Side-chain swaps in a nanobody against ferredoxin

How does a protein grip a surface that is already comfortable in water? This site on a ferredoxin from Pseudomonadota offers a loop flanked by short helical stretches, with many charged side chains and few greasy ones. Each polar group that a binder covers loses some of its water and needs a partner in return.

Target sequence: MPRGCKCKGHIMISVTFITNDNKVLQGPENSNLLRISLRGQGGIPFKCGGGLCGTCKCRIEQGQEHVDAVKPKERKHLSDEQIDQGYRMACQTFVNGDVSVSW

Starting nanobody: EVQLVESGGGVVQPGGSLRLSCAASGFTLSSYNMYWYRQAAGIERELIASISKNGGTDYVDSVKGRFTISRDNSENTMYLQMNSLRAEDTGLYYCATFGKRRGKPTRVWGQGTLVTVSS

This is the structural model for those sequences.
Amino acid sequence: MPRGCKCKGHIMISVTFITNDNKVLQGPENSNLLRISLRGQGGIPFKCGGGLCGTCKCRIEQGQEHVDAVKPKERKHLSDEQIDQGYRMACQTFVNGDVSVSW
Amino acid sequence: EVQLVESGGGVVQPGGSLRLSCAASGFTLSSYNMYWYRQAAGIERELIASISKNGGTDYVDSVKGRFTISRDNSENTMYLQMNSLRAEDTGLYYCATFGKRRGKPTRVWGQGTLVTVSS
């Protein structure tokens, strides 16, 4: 995590989009992963944005400790083994530290 | 060395309440996302509630408004308060945590505690 400016107190997090040539995008703490991807053309697929269709499935390759808990609705598309391997529905995932993702 | 132990299960009548506990050892519970699952006989375990390390909670629709997940960091324990219990809530209840840890298993489950809701 890069050091932030002391005068603001805000910390930016970085997402590396491995599948999109390691493109890096930034957002504030507790940013929605799919929103970061959409705003900066990160490349995570999406269709509905609500977690119902399964199109925004991605894998957190590094930084799993920086994402929020898997939500029960994600289980419609993720097995227990996939959750353990770091798969998330990007539309349901909030990021509070540096992560890298693939799909 | 890393363990989760559930307790508090039992037999209750429909409409009753139970409070389940999940005691963690070998790691600091508040540093991890934590989960409650339940398993009815013959059915795959279902994730019913989650609590993020920052305190955010989420529930499956069938328990929303009836169940409350919480934690007590001083006791290194997570809870599931279950109110307005129904027959379909019968099953084994497990707590769990997932994700990579230095030199530790990526998947930690408790042994389960049985909840039976019957008249």

The structures and all effects on binding described here come from a predictive model, and none is measured. Numbering runs sequentially along each chain, without an antibody scheme. Target residues are labelled as such, and all others belong to the nanobody. Each variant is made from the running best, initially the starting design, and compared with it.

1. What happens with K53R and D58E, which both preserve charge in CDR2? K53 hydrogen-bonds to the backbone of target E65, and D58 rests against target K71. Result: computed binding goes down sharply, and the starting design stays. The model finds no reliable placement for the variant, suggesting that length and shape matter as well as charge at one or both positions.

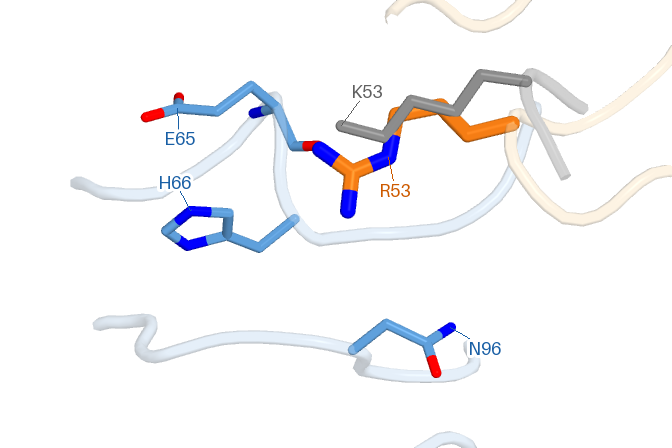
K53R near target E65, H66 and N96, with the old side chain gray, the new one orange and target residues blue. Throughout, dashed lines are the polar contacts of just the one model drawn; the description keeps to bonds found in a majority of the models.

2. How does CDR2 respond to S52G and D58I? S52 lies against target D68 and hydrogen-bonds to the backbone of target A69, while D58 meets target K71. Result: the pair is strongly disfavored by the calculation, and no dependable complex emerges. Glycine has no hydroxyl to offer, and isoleucine puts a branched hydrocarbon beside a lysine; either could be responsible.

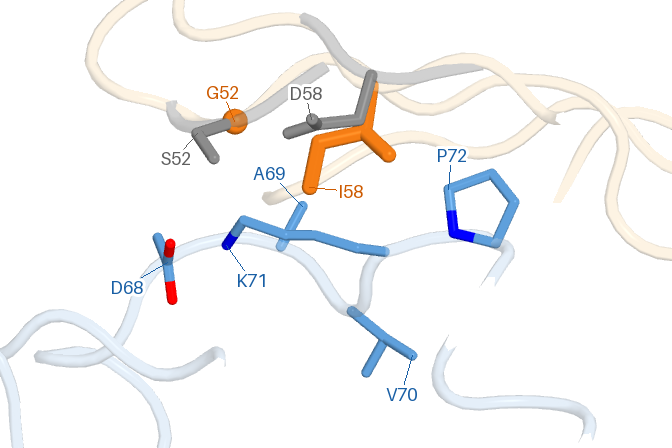
D58I and S52G laid onto the earlier pose, with target D68, A69 and K71.

3. What do S31T and F98Y do together? S31 in CDR1 has no lasting target contact, and F98 in CDR3 leans on target I83. Result: computed binding goes up, and both swaps enter the running best. Y98 touches target I83 and D84 and hydrogen-bonds to the latter, while R107 loses its packing against target D84. T31 makes no lasting contact. A hydroxyl donating to a carboxylate is a plausible source of the gain, although the two swaps are not separated.

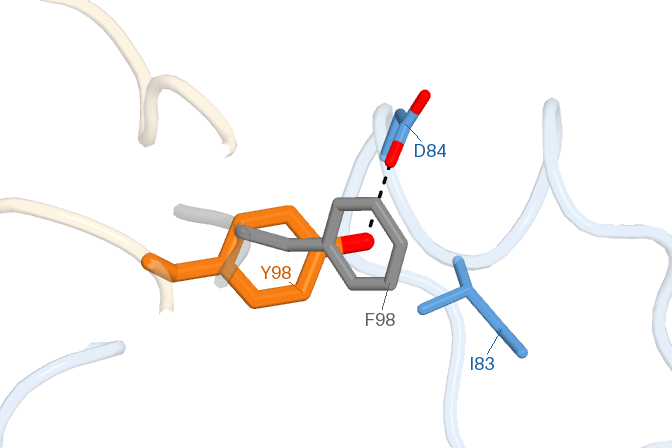
F98Y with target I83 and D84.

4. What follows from Y32H in CDR1 and G99I in CDR3? Neither original residue touches the target consistently. Result: the variant is favored by the calculation and becomes the running best, keeping T31 and Y98. Neither new residue has a steady target partner, so their contacts do not explain the gain. Isoleucine is less flexible than glycine and might help shape CDR3, but H32 could also contribute.

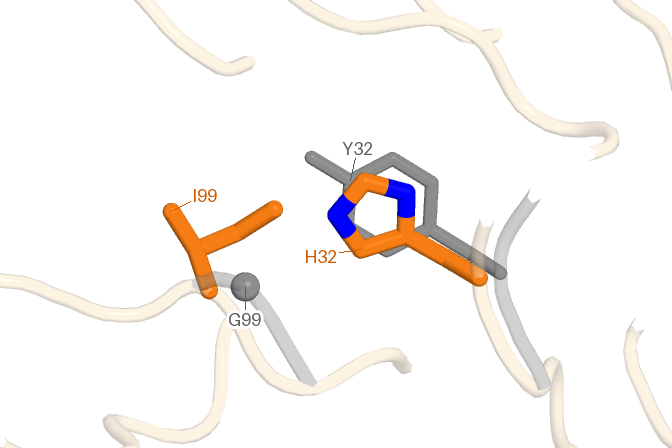
Y32H and G99I, with no target residue near enough to draw.

5. How do Y35R and D58G fare? Y35 in CDR1 covers target A69 and V70 and hydrogen-bonds to the latter's backbone; D58 contacts target K71. Result: by the model, this variant is far less likely to bind, and it is set aside without a convincing pose. A flexible, charged arginine may be a poor substitute for a ring over nonpolar residues, and glycine removes the side chain at 58.

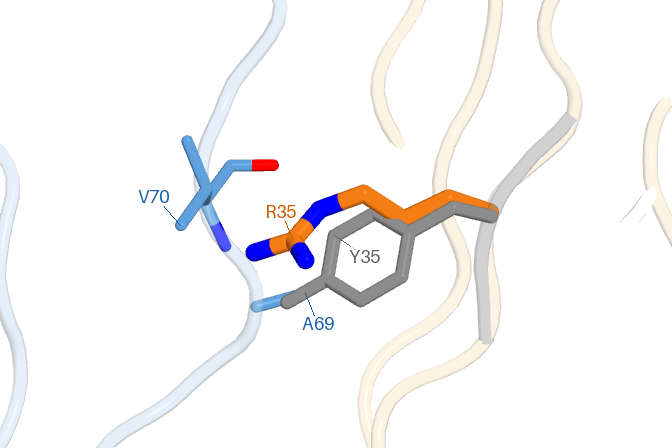
Y35R overlaid on the earlier pose beside target A69 and V70.

6. What is the effect of Y98F and K100R in CDR3? In the running best, Y98 touches and hydrogen-bonds to target D84, and K100 forms a salt bridge with target E65. Result: these swaps are expected to hurt badly, and the docking becomes uncertain. Phenylalanine cannot donate tyrosine's hydrogen bond, which may explain the loss, though arginine's broader tip could also fit poorly.

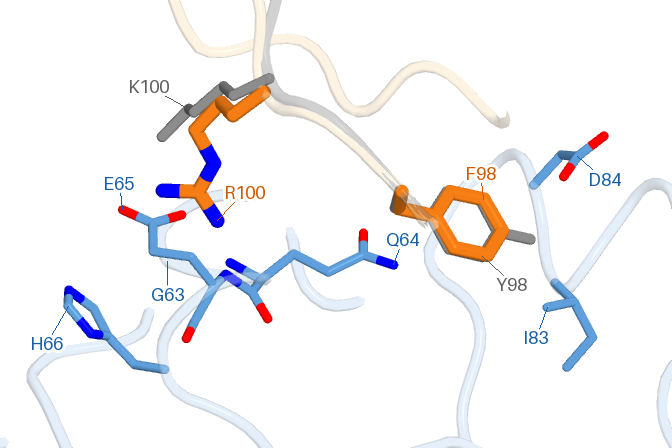
Y98F and K100R on the earlier pose, with target Q64, E65, I83 and D84.

7. What if D58S and K100Q make two charged residues neutral? D58 sits against target K71, while K100 pairs with target E65. Result: computed binding drops steeply, with no trustworthy arrangement of the two proteins. Glutamine cannot form a salt bridge, and serine is shorter than aspartate and lacks its attraction to lysine, so poorer charge matching is a reasonable guess.

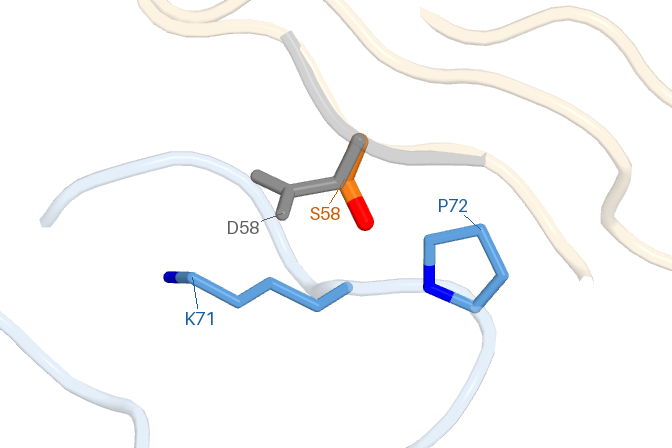
D58S placed on the earlier pose near target K71 and P72.

8. Where do S50Y and N54S lead? In CDR2, S50 hydrogen-bonds to the backbone of target V70, and N54 only grazes target N30 and N96. Result: the calculation heavily disfavors the variant and cannot place it with confidence. A serine close enough to reach the target's backbone probably leaves little room for a ring, although N54S may share the blame.

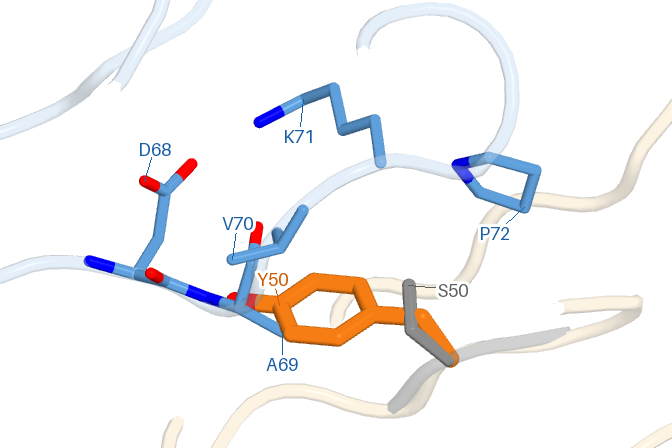
S50Y superimposed on the earlier pose, along target D68 through P72.

9. And if N54S comes with Y35T? N54 brushes target N30 and N96, while Y35 lies over target A69 and V70 and bonds to the latter's backbone. Result: binding is much less likely, by the model. T35 only skims target V70, and S54 has no lasting contact. Elsewhere, Y37 gains a hydrogen bond to target D80, R45 a backbone hydrogen bond with target R75, and L47 a contact with target V70. These apparently cannot make up for what the shorter side chains lose.

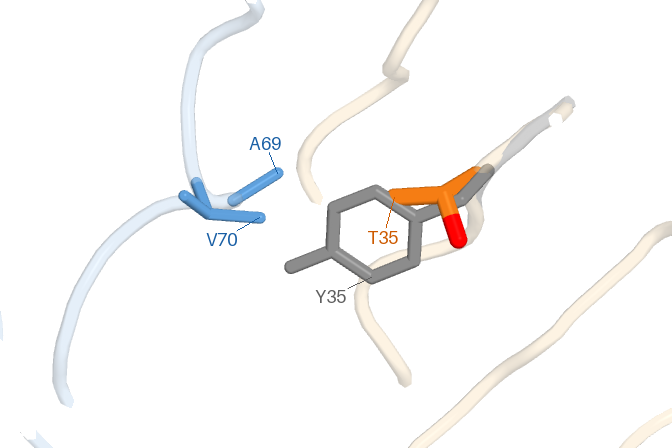
Y35T with target A69 and V70.

10. How does the site receive N33D and S52D? N33 in CDR1 hydrogen-bonds to the backbone of target V67 and D68 and touches target D68 and A69. S52 also touches target D68 and bonds to the backbone of target A69. Result: computed binding falls a long way, and no clear pose remains. Two new carboxylates probably repel target D68, and neither can donate a hydrogen bond to a backbone carbonyl.

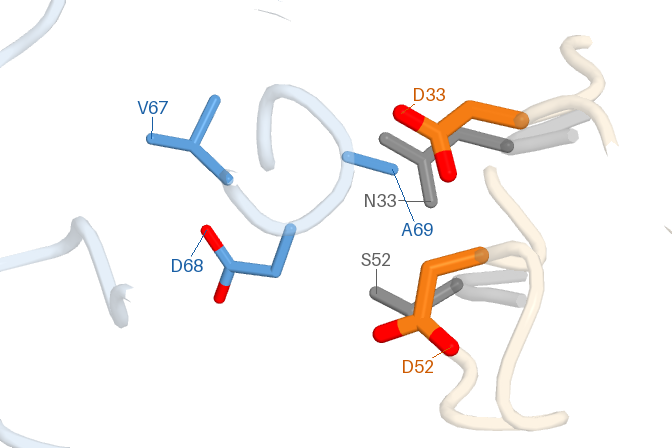
N33D and S52D with target V67, D68 and A69.

11. What comes of D58N and Y98F, which roughly preserve shape? D58 contacts target K71, and Y98 rests on and hydrogen-bonds to target D84. Result: the variant is strongly disfavored by the calculation. The nanobody docks differently, with F98 against target I18 and T19 and N58 lacking a steady partner. Removing a charge and a hydroxyl may leave too little to hold the earlier orientation.

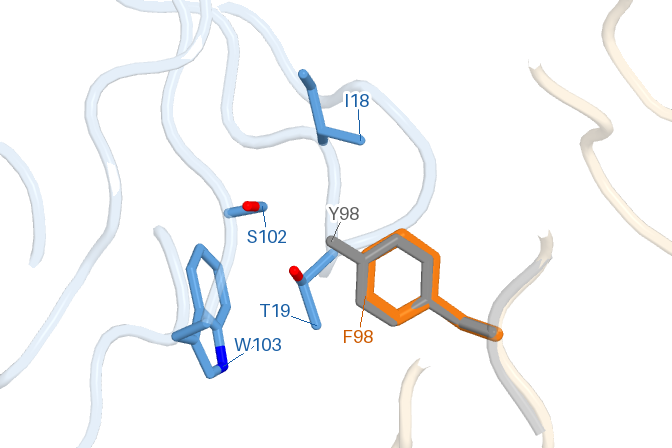
Y98F with the old binder laid onto the new pose, near target I18, T19, S102 and W103.

12. What about D58N alongside K53R? D58 lies beside target K71, and K53 bonds to the backbone of target E65. Result: the pair is expected to hurt greatly, and the model settles on no binding mode. Each swap has now appeared in two disfavored pairs, so both the bulkier arginine and the lost negative charge are suspects.

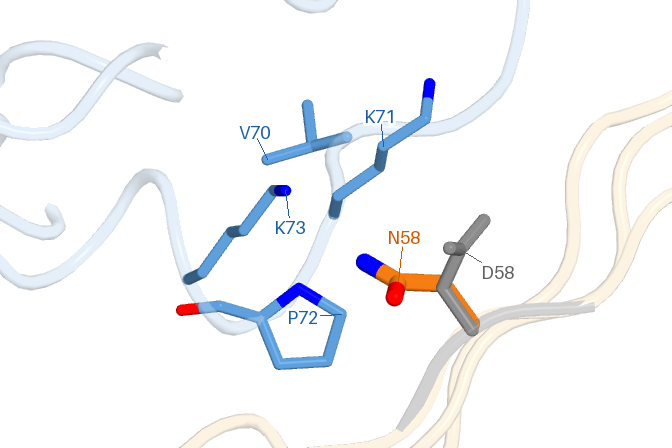
D58N on the earlier pose, with target V70 through K73.

13. Which way do S52L and Y98F move the prediction? S52 meets target D68 and bonds to the backbone of target A69; Y98 touches and bonds to target D84. Result: computed binding goes far down, leaving no credible complex. Both swaps remove a hydroxyl from a hydrogen-bonding position, and leucine may also crowd the target loop.

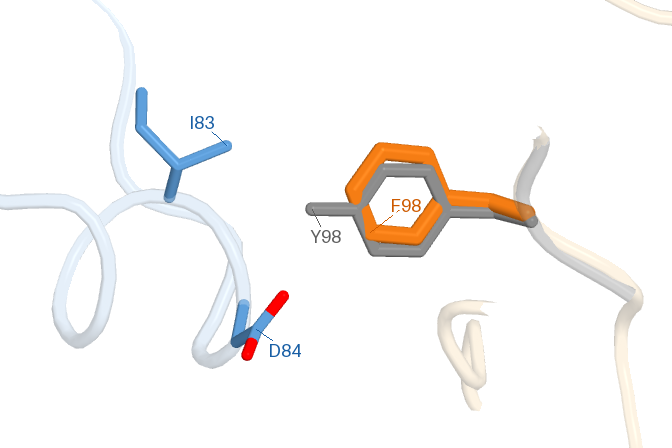
Y98F overlaid on the earlier pose near target I83 and D84.

14. What does the model make of Y35F and S52R? Y35 covers target A69 and V70, and S52 touches target D68; they hydrogen-bond to the backbone of target V70 and A69, respectively. Result: it rates the variant far less likely to bind, and the geometry is unresolved. Arginine might attract target D68 but may not fit in serine's space, while phenylalanine keeps the ring without its hydroxyl.

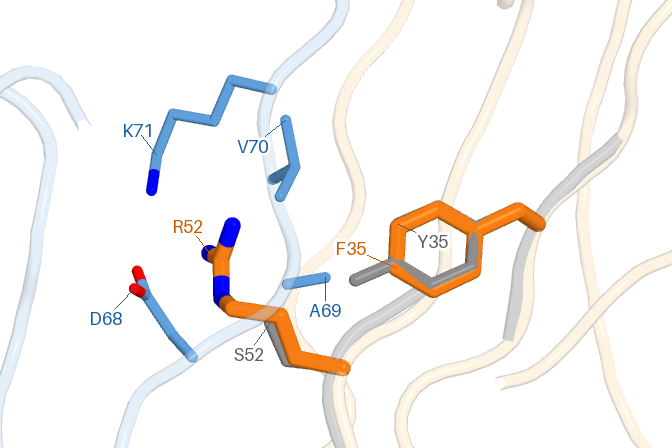
Y35F and S52R laid onto the earlier pose, with target D68 through K71.

15. How do S52I and Y98R compare with the running best? S52 engages target D68 and the backbone of target A69, and Y98 contacts and hydrogen-bonds to target D84. Result: the calculation disfavors them by a wide margin and yields no reliable structure. Arginine could in principle pair with aspartate, but losing the ring, or forcing a branched side chain against the loop, may outweigh that.

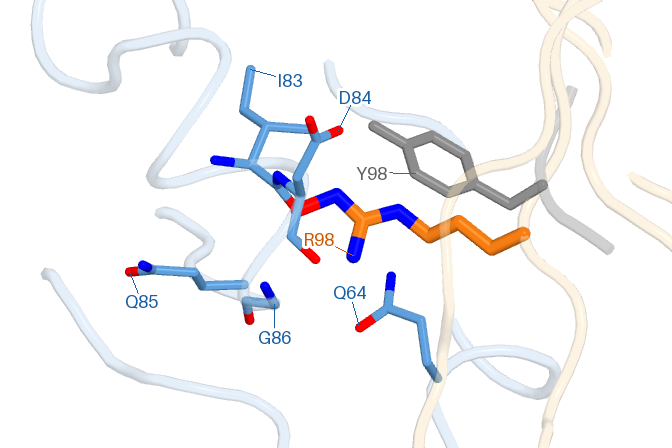
Y98R with target Q64, I83, D84 and Q85.

16. What happens when N33S and R107S introduce two serines? N33 bonds to the backbone of target V67 and D68 and touches target D68 and A69. R107 in CDR3 forms salt bridges with target D80 and D84 and bonds to the former's backbone. Result: computed binding goes down severely, and no pose is convincing. Serine probably lacks the reach for one or both roles, and it carries no charge.

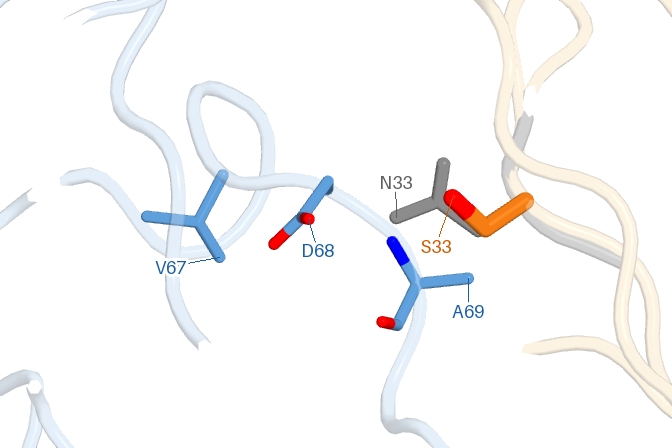
N33S placed on the earlier pose beside target V67, D68 and A69.

The overall best is variant 4, which carries S31T, Y32H, F98Y and G99I. The calculation favors it far above the start and is confident about its interface.

Final nanobody: EVQLVESGGGVVQPGGSLRLSCAASGFTLSTHNMYWYRQAAGIERELIASISKNGGTDYVDSVKGRFTISRDNSENTMYLQMNSLRAEDTGLYYCATYIKRRGKPTRVWGQGTLVTVSS

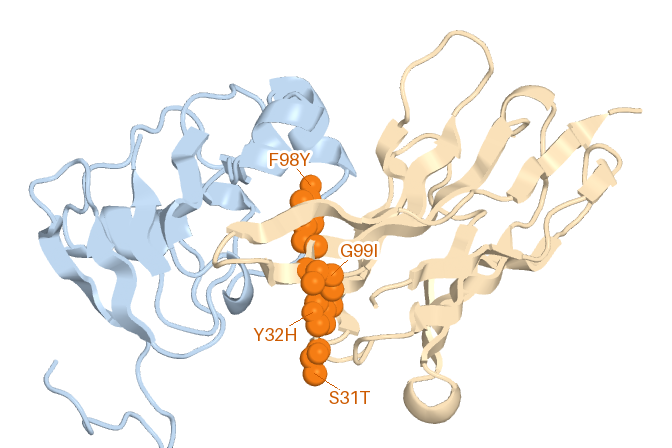
The whole final complex, with the target pale blue, the binder pale orange and side chains that differ from the start as orange spheres.

What, then, does this target want? The predictions favor polar side chains sized to meet its backbone. N33, S50 and S52 hydrogen-bond along target V67 to V70, Y35 supplies both a ring and a hydrogen bond there, and K53 reaches the backbone of target E65. From the framework, L47 adds nonpolar packing against target P72 and R75.

Around that core, the predictions favor complementary charges and donors: K100 for target E65, R107 for target D80 and D84, E44 for target R75, D58 beside target K71, and tyrosine at 98 for target D84. P105 rests on target Q64. T31, H32 and I99 belong to the favored design, though they have no steady target contacts.

Because the swaps come in pairs, advice about any single position is an inference. Still, the predictions argue against bulk at 50 or 52, acids facing target D68, replacing the tyrosines at 35 and 98, and neutralizing the salt bridges. Even conservative swaps deserve caution, since every variant that alters D58 is strongly disfavored. The model prefers a binder that matches this polar surface in reach and hydrogen bonding as well as in charge.